The starting design is a 64-residue, three-helix minibinder that lies against the bacterial AroM protein with its first and third helices. Every structure and binding effect described here is a computational prediction rather than a measurement.

Target sequence: MKKKIGAITIGQSPRTDVVPEIKAVVGNNIEILEAGALDGLTKDEIDRFIIEKDDYILVSKLRDGSSVKFAERNILERLQKCIYELEDNGAEIIVFICTGCFPDVFKSRKLLIYPQKILHSVVPKISNNKIGIFTPVKDQIKQCYEKWSESGKHIEVVSASPYGDIDKIREAAFSMKEKDVDIIVMDCIGYNMKMKVMVREITGKPVILPRTLVGRIVAEMFD

Starting design: SKRPLTPAEEDEELEDFVAMARQLMDLRARGGTAAEFRRAFNNYAAKHGGDSLWYRELYRRYLN

In silico complex, binder last:
Amino acid sequence: MKKKIGAITIGQSPRTDVVPEIKAVVGNNIEILEAGALDGLTKDEIDRFIIEKDDYILVSKLRDGSSVKFAERNILERLQKCIYELEDNGAEIIVFICTGCFPDVFKSRKLLIYPQKILHSVVPKISNNKIGIFTPVKDQIKQCYEKWSESGKHIEVVSASPYGDIDKIREAAFSMKEKDVDIIVMDCIGYNMKMKVMVREITGKPVILPRTLVGRIVAEMFD
Amino acid sequence: SKRPLTPAEEDEELEDFVAMARQLMDLRARGGTAAEFRRAFNNYAAKHGGDSLWYRELYRRYLN
Repeated sequence: MKKKIGAITIGQSPRTDVVPEIKAVVGNNIEILEAGALDGLTKDEIDRFIIEKDDYILVSKLRDGSSVKFAERNILERLQKCIYELEDNGAEIIVFICTGCFPDVFKSRKLLIYPQKILHSVVPKISNNKIGIFTPVKDQIKQCYEKWSESGKHIEVVSASPYGDIDKIREAAFSMKEKDVDIIVMDCIGYNMKMKVMVREITGKPVILPRTLVGRIVAEMFD
Repeated sequence: SKRPLTPAEEDEELEDFVAMARQLMDLRARGGTAAEFRRAFNNYAAKHGGDSLWYRELYRRYLN
């Protein structure tokens, strides 16, 4: 019987734009079960979420291809329900397919794997000086500096949506090249391999892609 | 409460935030003083606002 892992999106499952690239890394011996915090909600219902000052902002793609922005606070209870659903369906571990910073409030009988914690622990130990960060929208730049502030390294941030025009990724890569960083993190699960290759070619720098990093971590645990 | 910022004013505020963040990172790297940290924050806050709770969070995150 295949081993089962749970994958939680802060948006709507299935993430057909994300999970296939993760699956390619983890291989055929693992079944990925998905759950989404916004499953069953319409865009109109999501757009009615109240964003307060100082809320941590999340961006996600919906099942219909549209993009939404909302506060992390709006979905914490729904994320907890996703965890229970994945446990009940036989997940051996549960991975957040999101690089967001989550509060330590979730209950689970299984390991909860947070890409943000992995990136924050590993990337500063690799970098000798400067870390370059891609974040989806301008509204996230300030929170990105705060998110990485404990890294001990110099942080340079650019914004370009993984859900919009690819030429915006190209423009952001040229801007990042001028900042002379030694490693780049595309700090959203929505960034894909095509974008990673483009950024690496333009900047000449190593690029970490969270979706494939998650896949490699899972593969390491279960190969 | 304050009127909404124009796009240009939003860009200027963001540029000033980034300049402050760079200064805080430089102070961390060279072992800057609490007074230097406070001055960097105050330069931003005098123009764009900021309170003592946010200052304490920045201090903890950048210089802890």

Along binder helix 1, Asp11 and Glu13 form salt bridges with target Lys138 and Lys142, while Leu14 nestles against both lysines and target Ile141. Binder Phe17, Val18 and Ala21 surround target Tyr145, and binder Arg22, Met25 and Arg28 reach toward the strand at target His154 to Glu156. Helix 3 meets target Glu146, Ser149 and Glu150.

Each variant is built on the best design so far, called the template. Residues belong to the binder unless assigned to the target.

## Variant 1: positions 17 and 54

With p.Phe17Asp and p.Trp54Asn, the binder is predicted to bind far less strongly. No reliable pose emerges. In the template, Phe17 rests on target Lys142 and Tyr145, and Trp54 hydrogen-bonds to target Glu146. Burying a charge in place of the phenyl ring could be costly, but the two effects cannot be separated.

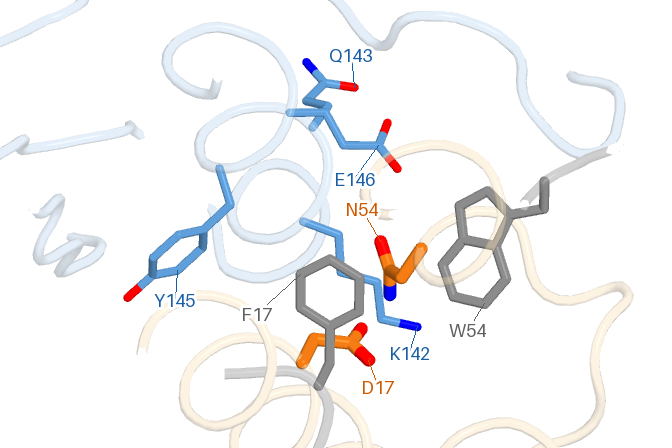
Substitutions p.Phe17Asp and p.Trp54Asn on the template's pose, with old side chains gray, new ones orange, and target Lys142, Tyr145 and Glu146 blue. Only one of the repeated predictions is pictured each time, with dashes for its possible hydrogen bonds; the text follows the consensus of the predictions, so the two can differ.

## Variant 2: positions 22 and 25

The modelled interface with p.Arg22His and p.Met25Gln is likely better than the template's. Arg22 pairs with target Glu156 but sits near the like charge of target Lys179; histidine instead hydrogen-bonds to target Tyr145 and Glu156. Where methionine only packs, Gln25 adds hydrogen bonds to target His154 and the Ile155 backbone. This strand appears to suit polar partners, and both substitutions carry forward.

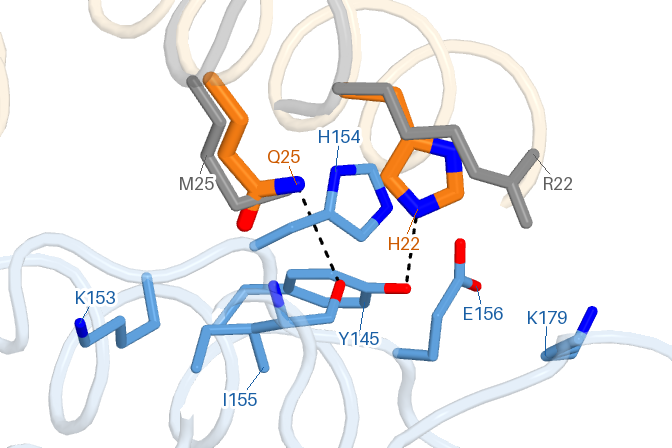
Substitutions p.Arg22His and p.Met25Gln beside target Tyr145, His154, Ile155 and Glu156.

## Variant 3: positions 14 and 62

Against the target, the variant with p.Leu14Tyr and p.Tyr62Thr is predicted to perform far worse than the template. It cannot be placed with confidence. Tyrosine may crowd leucine's seat among target Lys138, Ile141 and Lys142, while threonine may fall short of target Ser149.

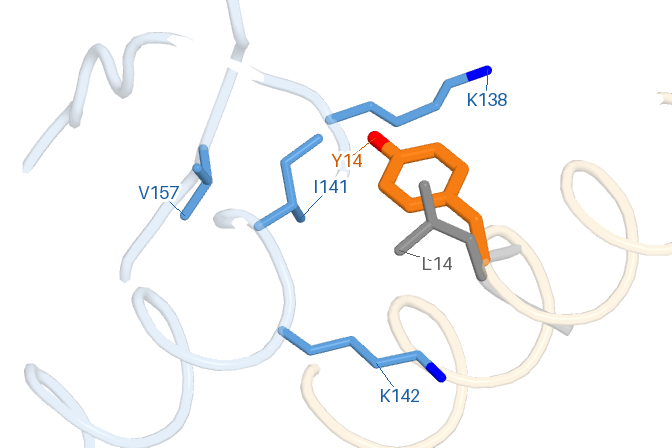
Substitution p.Leu14Tyr among target Lys138, Ile141 and Lys142.

## Variant 4: positions 25 and 60

Relative to the template, p.Gln25Arg with p.Arg60Asp makes a poorer predicted binder. Arg25 lies against target Lys153 and His154 without glutamine's hydrogen bonds. Reversing the charge at position 60 removes a salt bridge to target Glu150, and the pose shifts. Either loss could matter.

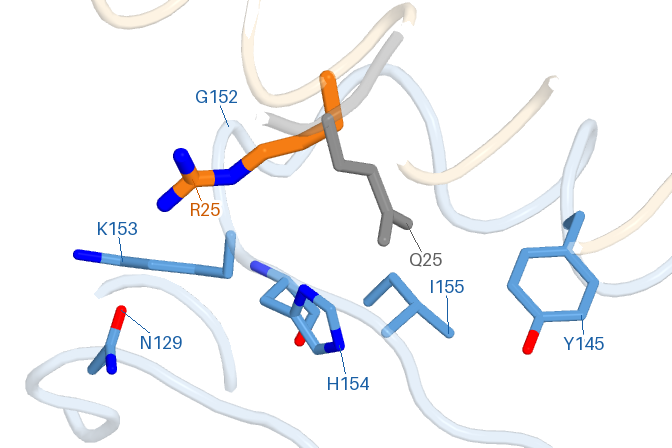
Substitution p.Gln25Arg near target Lys153, His154 and Ile155.

## Variant 5: position 2

With p.Lys2Arg, modelled binding holds about steady. Neither side chain keeps a contact with the target from this loop, so a swap that preserves charge probably has little to act on. The template keeps Lys2.

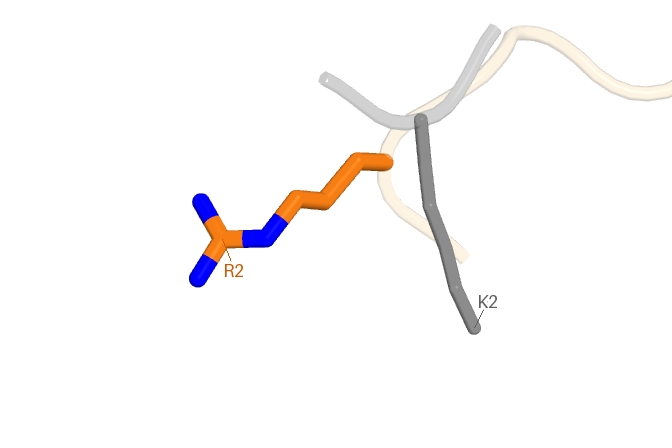
Substitution p.Lys2Arg, with no target residue close enough to draw.

## Variant 6: position 54

There is reason to expect that p.Trp54Pro makes binding stronger. Tryptophan only grazes target Glu146 in this template, whereas proline rests on target Lys142. Neighbouring Leu53 gains a backbone hydrogen bond to target Asp54, and His22 reaches the backbone of target Ile155, although Phe17 loses some packing. Removing the bulky ring may let helix 3 settle more closely. Pro54 joins the template.

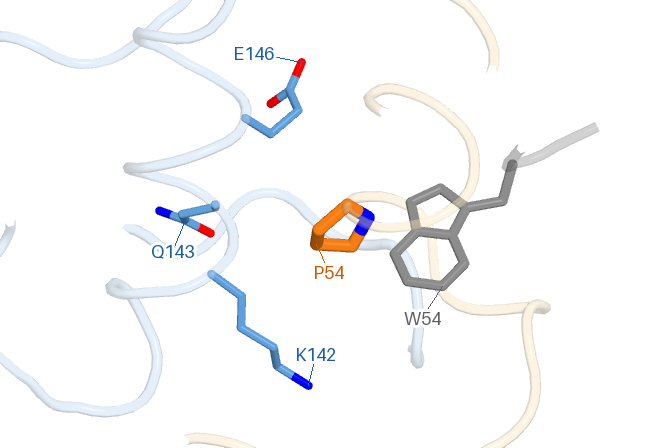
Substitution p.Trp54Pro near target Lys142, Gln143 and Glu146, with the old binder laid onto the new pose.

## Variant 7: positions 22 and 54

If the template takes p.His22Gln and p.Pro54Tyr, it is expected to bind far less strongly. Its placement becomes uncertain. Glutamine may fail to reproduce histidine's ring packing and hydrogen bonds to target Tyr145, Ile155 and Glu156, while tyrosine returns aromatic bulk to position 54.

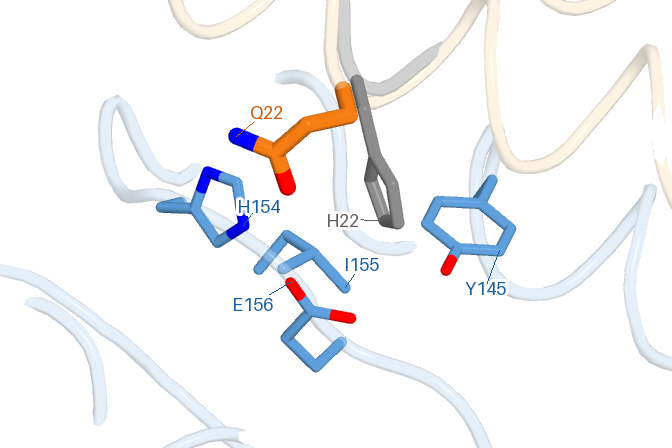
Substitution p.His22Gln on the template's pose, beside target Tyr145, His154, Ile155 and Glu156.

## Variant 8: positions 14 and 25

The computed interface with p.Leu14Gln and p.Gln25Val is likely worse than the template's. Gln14 still touches target Lys138 and Ile141, but with a more polar side chain. Val25 touches target His154 yet cannot supply glutamine's hydrogen bonds. His22 also trades its bonds to target Tyr145, Ile155 and Glu156 for one to target His154, suggesting a wider disturbance along the strand.

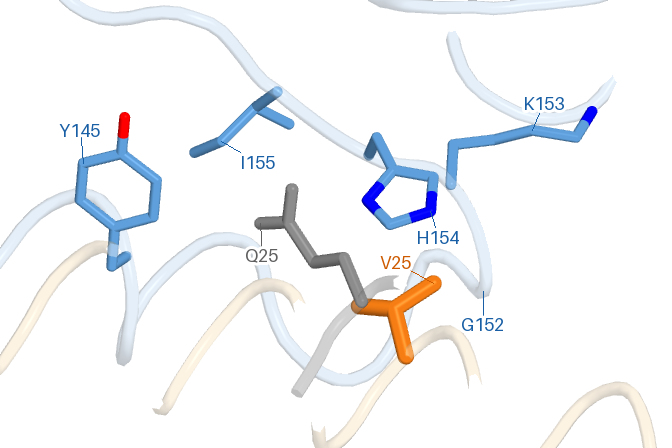
Substitution p.Gln25Val near target Tyr145, His154 and Ile155.

## Variant 9: positions 17 and 58

The variant with p.Phe17Ile and p.Leu58Phe performs worse than the template in the prediction. The positions keep their respective partners, target Lys142 and Glu146. Elsewhere, Glu13 loses its salt bridge to target Lys142 and His22 its bond to the target Ile155 backbone. These indirect losses may outweigh new packing by Tyr55.

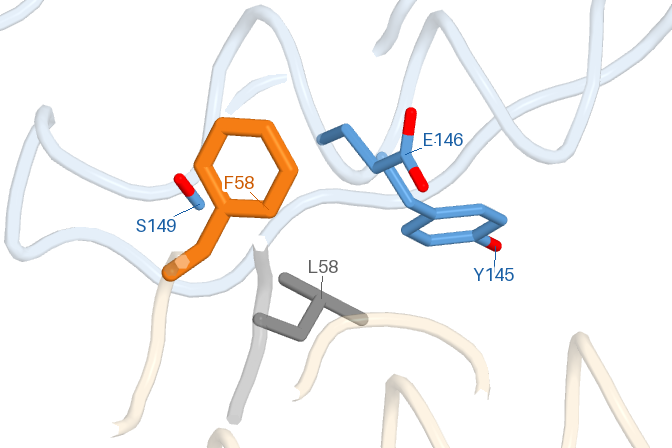
Substitution p.Leu58Phe beside target Tyr145, Glu146 and Ser149.

## Variant 10: positions 17 and 21

Together, p.Phe17Tyr and p.Ala21Val make a poorer predicted binder than the template. Tyr17 stays on target Lys142 and Val21 on target Tyr145, but Arg56 loses its salt bridge to target Asp54, and Glu13 and Arg61 lose packing. The added bulk may disturb a close fit.

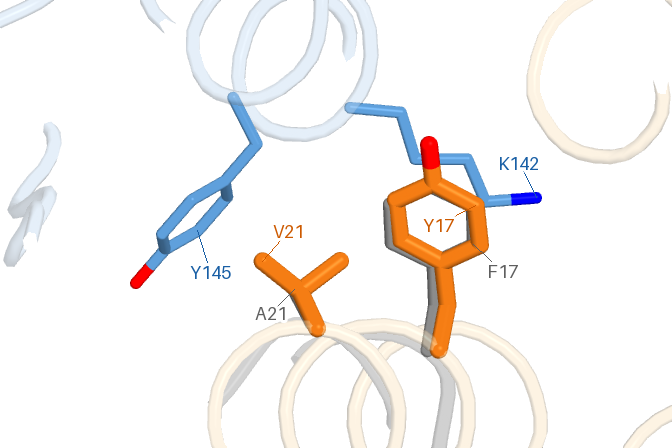
Substitutions p.Phe17Tyr and p.Ala21Val against target Lys142 and Tyr145.

## Variant 11: position 14

With p.Leu14Trp alone, modelled binding drops sharply. Tryptophan retains contact with target Lys138 and Ile141 and loses target Lys142. That modest change hardly explains so large a fall; the site may simply accommodate leucine much better than a broad, rigid ring.

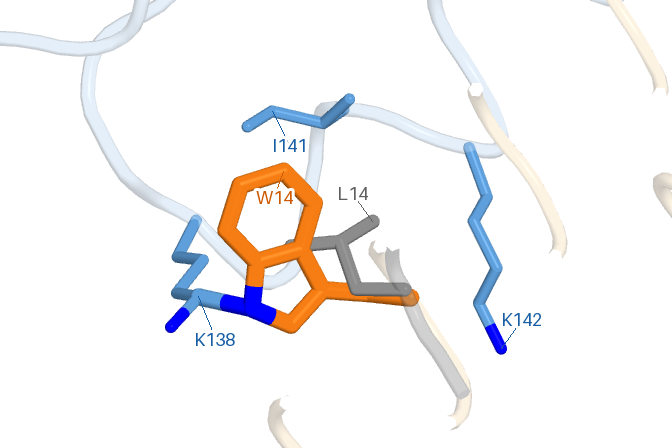
Substitution p.Leu14Trp among target Lys138, Ile141 and Lys142.

## Variant 12: position 54

The expectation for p.Pro54Glu is binding neither stronger nor weaker. Glutamate spreads across target Lys142, Gln143 and Glu146, while Arg61 loses its packing against the last of these. Proline's particular shape therefore seems inessential, although the template retains it.

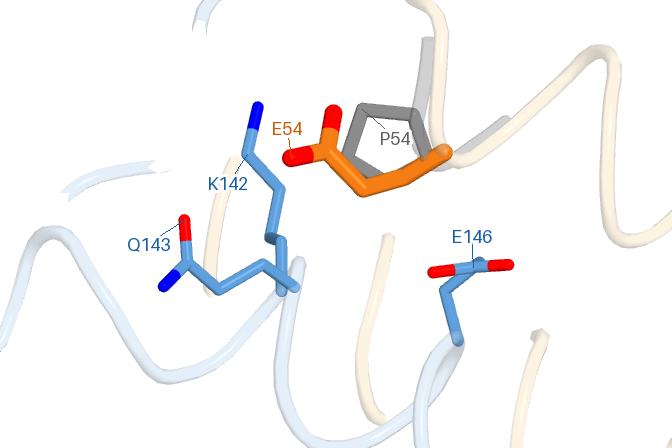
Substitution p.Pro54Glu beside target Lys142, Gln143 and Glu146.

## Variant 13: positions 21 and 25

Given p.Ala21Glu and p.Gln25Ala, the binder is predicted to bind far less strongly. No dependable pose results. Glutamate would push a larger, charged group against target Tyr145, while alanine at position 25 has no side-chain hydrogen bonds to offer the strand. Both are plausible causes.

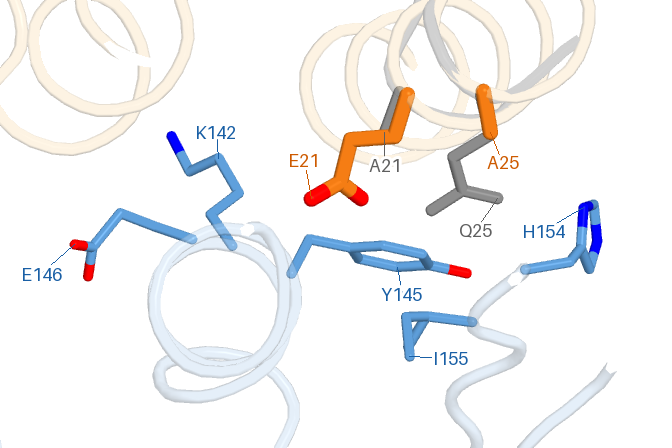
Substitutions p.Ala21Glu and p.Gln25Ala on the template's pose, near target Tyr145, His154 and Ile155.

## Variant 14: positions 13 and 53

The modelled interface with p.Glu13Asp and p.Leu53Arg is likely better than the template's. The shorter Asp13 preserves the salt bridge to target Lys142. Leu53 touches only target Asp54, whereas arginine adds hydrogen bonds to the backbones of target Asp54 and Asp55, packing against target Tyr56, and a salt bridge to target Glu146. A long, positive side chain seems suited to this acidic patch, though its contribution is not isolated. Both substitutions carry forward.

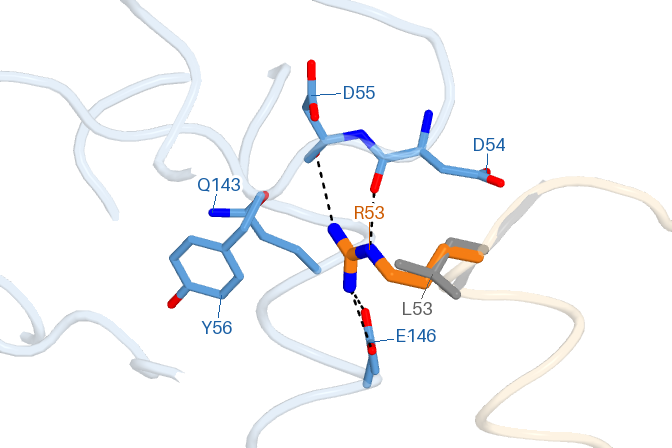
Substitution p.Leu53Arg among target Asp54, Asp55, Tyr56 and Glu146.

## Variant 15: positions 11 and 53

The variant with p.Asp11Tyr and p.Arg53Ile is predicted to perform worse than the template. Tyr11 merely brushes target Lys138, losing aspartate's salt bridge. Ile53 holds only target Asp54, whose salt bridge with Arg56 also disappears. The loss of charge pairing at both sites offers a likely explanation.

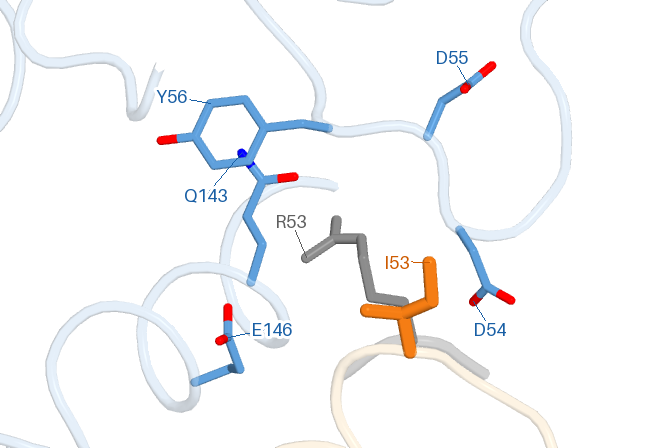
Substitution p.Arg53Ile near target Asp54, Asp55, Tyr56 and Glu146.

## Variant 16: position 26

Relative to the template, p.Asp26His makes a poorer predicted binder. Aspartate only skims target His154, and histidine has no lasting contact, so local contacts do not explain the result. Farther away, Arg53 loses its hold on target Asp54, which suggests an indirect effect.

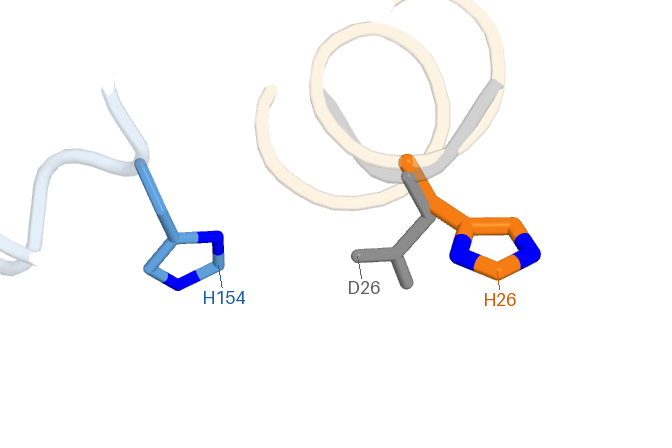
Substitution p.Asp26His near target His154.

## Variant 17: positions 21 and 53

With p.Ala21Leu and p.Arg53Gly, computed binding falls steeply. Glycine gives up all of arginine's target contacts and may loosen helix 3. Leu21 still meets target Tyr145, but His22, Gln25 and Arg28 each lose packing, as though the larger side chain props helix 1 away. Their shares in the fall are unresolved.

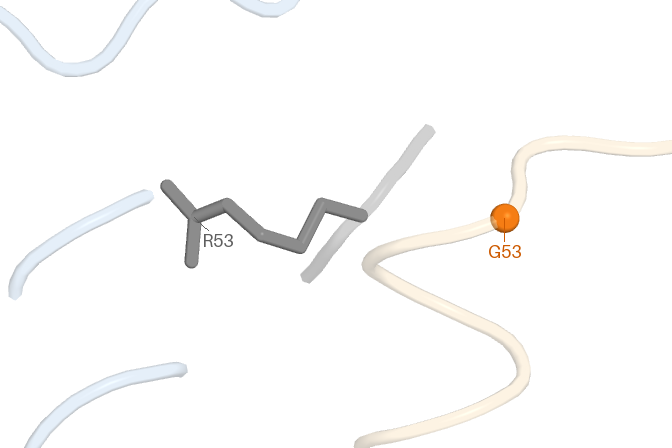
Substitution p.Arg53Gly, with the old binder laid onto the new pose and no target residue close enough to draw.

## Variant 18: position 28

There is reason to expect that p.Arg28Gln leaves binding about the same. Arginine lies against target Gly152 and hydrogen-bonds to the target Lys153 backbone, while glutamine scarcely reaches that glycine. Arg61 also rearranges its bonds. Arg28's contacts appear dispensable, and the template is unchanged.

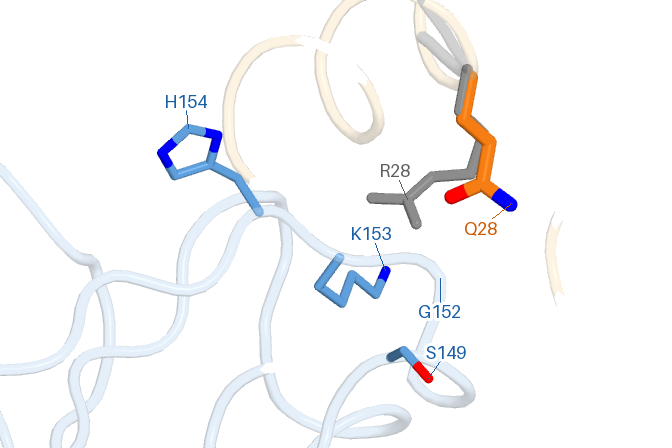
Substitution p.Arg28Gln beside target Ser149, Gly152 and Lys153.

## What the predictions favor

The best design is variant 14, carrying p.Glu13Asp, p.Arg22His, p.Met25Gln, p.Leu53Arg and p.Trp54Pro. Its predicted binding is far better than that of the start, and its interface is modelled with confidence.

Final design: SKRPLTPAEEDEDLEDFVAMAHQLQDLRARGGTAAEFRRAFNNYAAKHGGDSRPYRELYRRYLN

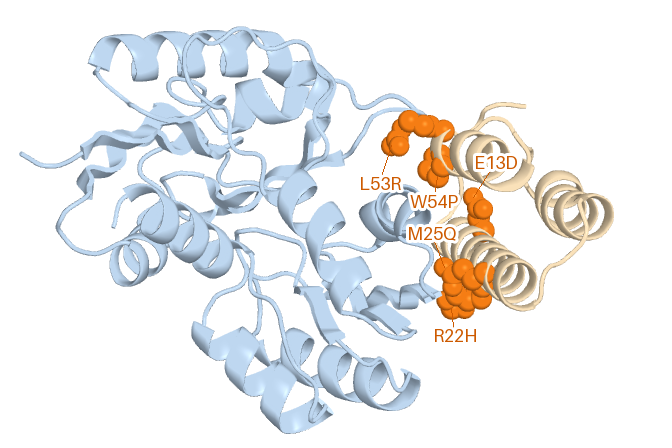
The final complex, with the target pale blue, the binder pale orange and side chains that differ from the start as orange spheres.

On helix 1, the predictions favor acidic residues at positions 11 and 13 facing target Lys138 and Lys142, a moderately sized aliphatic Leu14, Phe17 against target Lys142, and a small Ala21 against target Tyr145. His22 and Gln25 supply hydrogen bonds to the target strand. On helix 3, they favor a long, positive Arg53 linking the target's acidic loop to its Glu146, followed by proline or glutamate at position 54. Positions 2 and 28 tolerate the substitutions tried.

The clearest things to avoid, each tested alone, are tryptophan at position 14 or 54 and histidine at 26. Paired substitutions also argue, less directly, against enlarging Ala21, replacing Phe17, or giving up the polar contacts at positions 22, 25 and 53.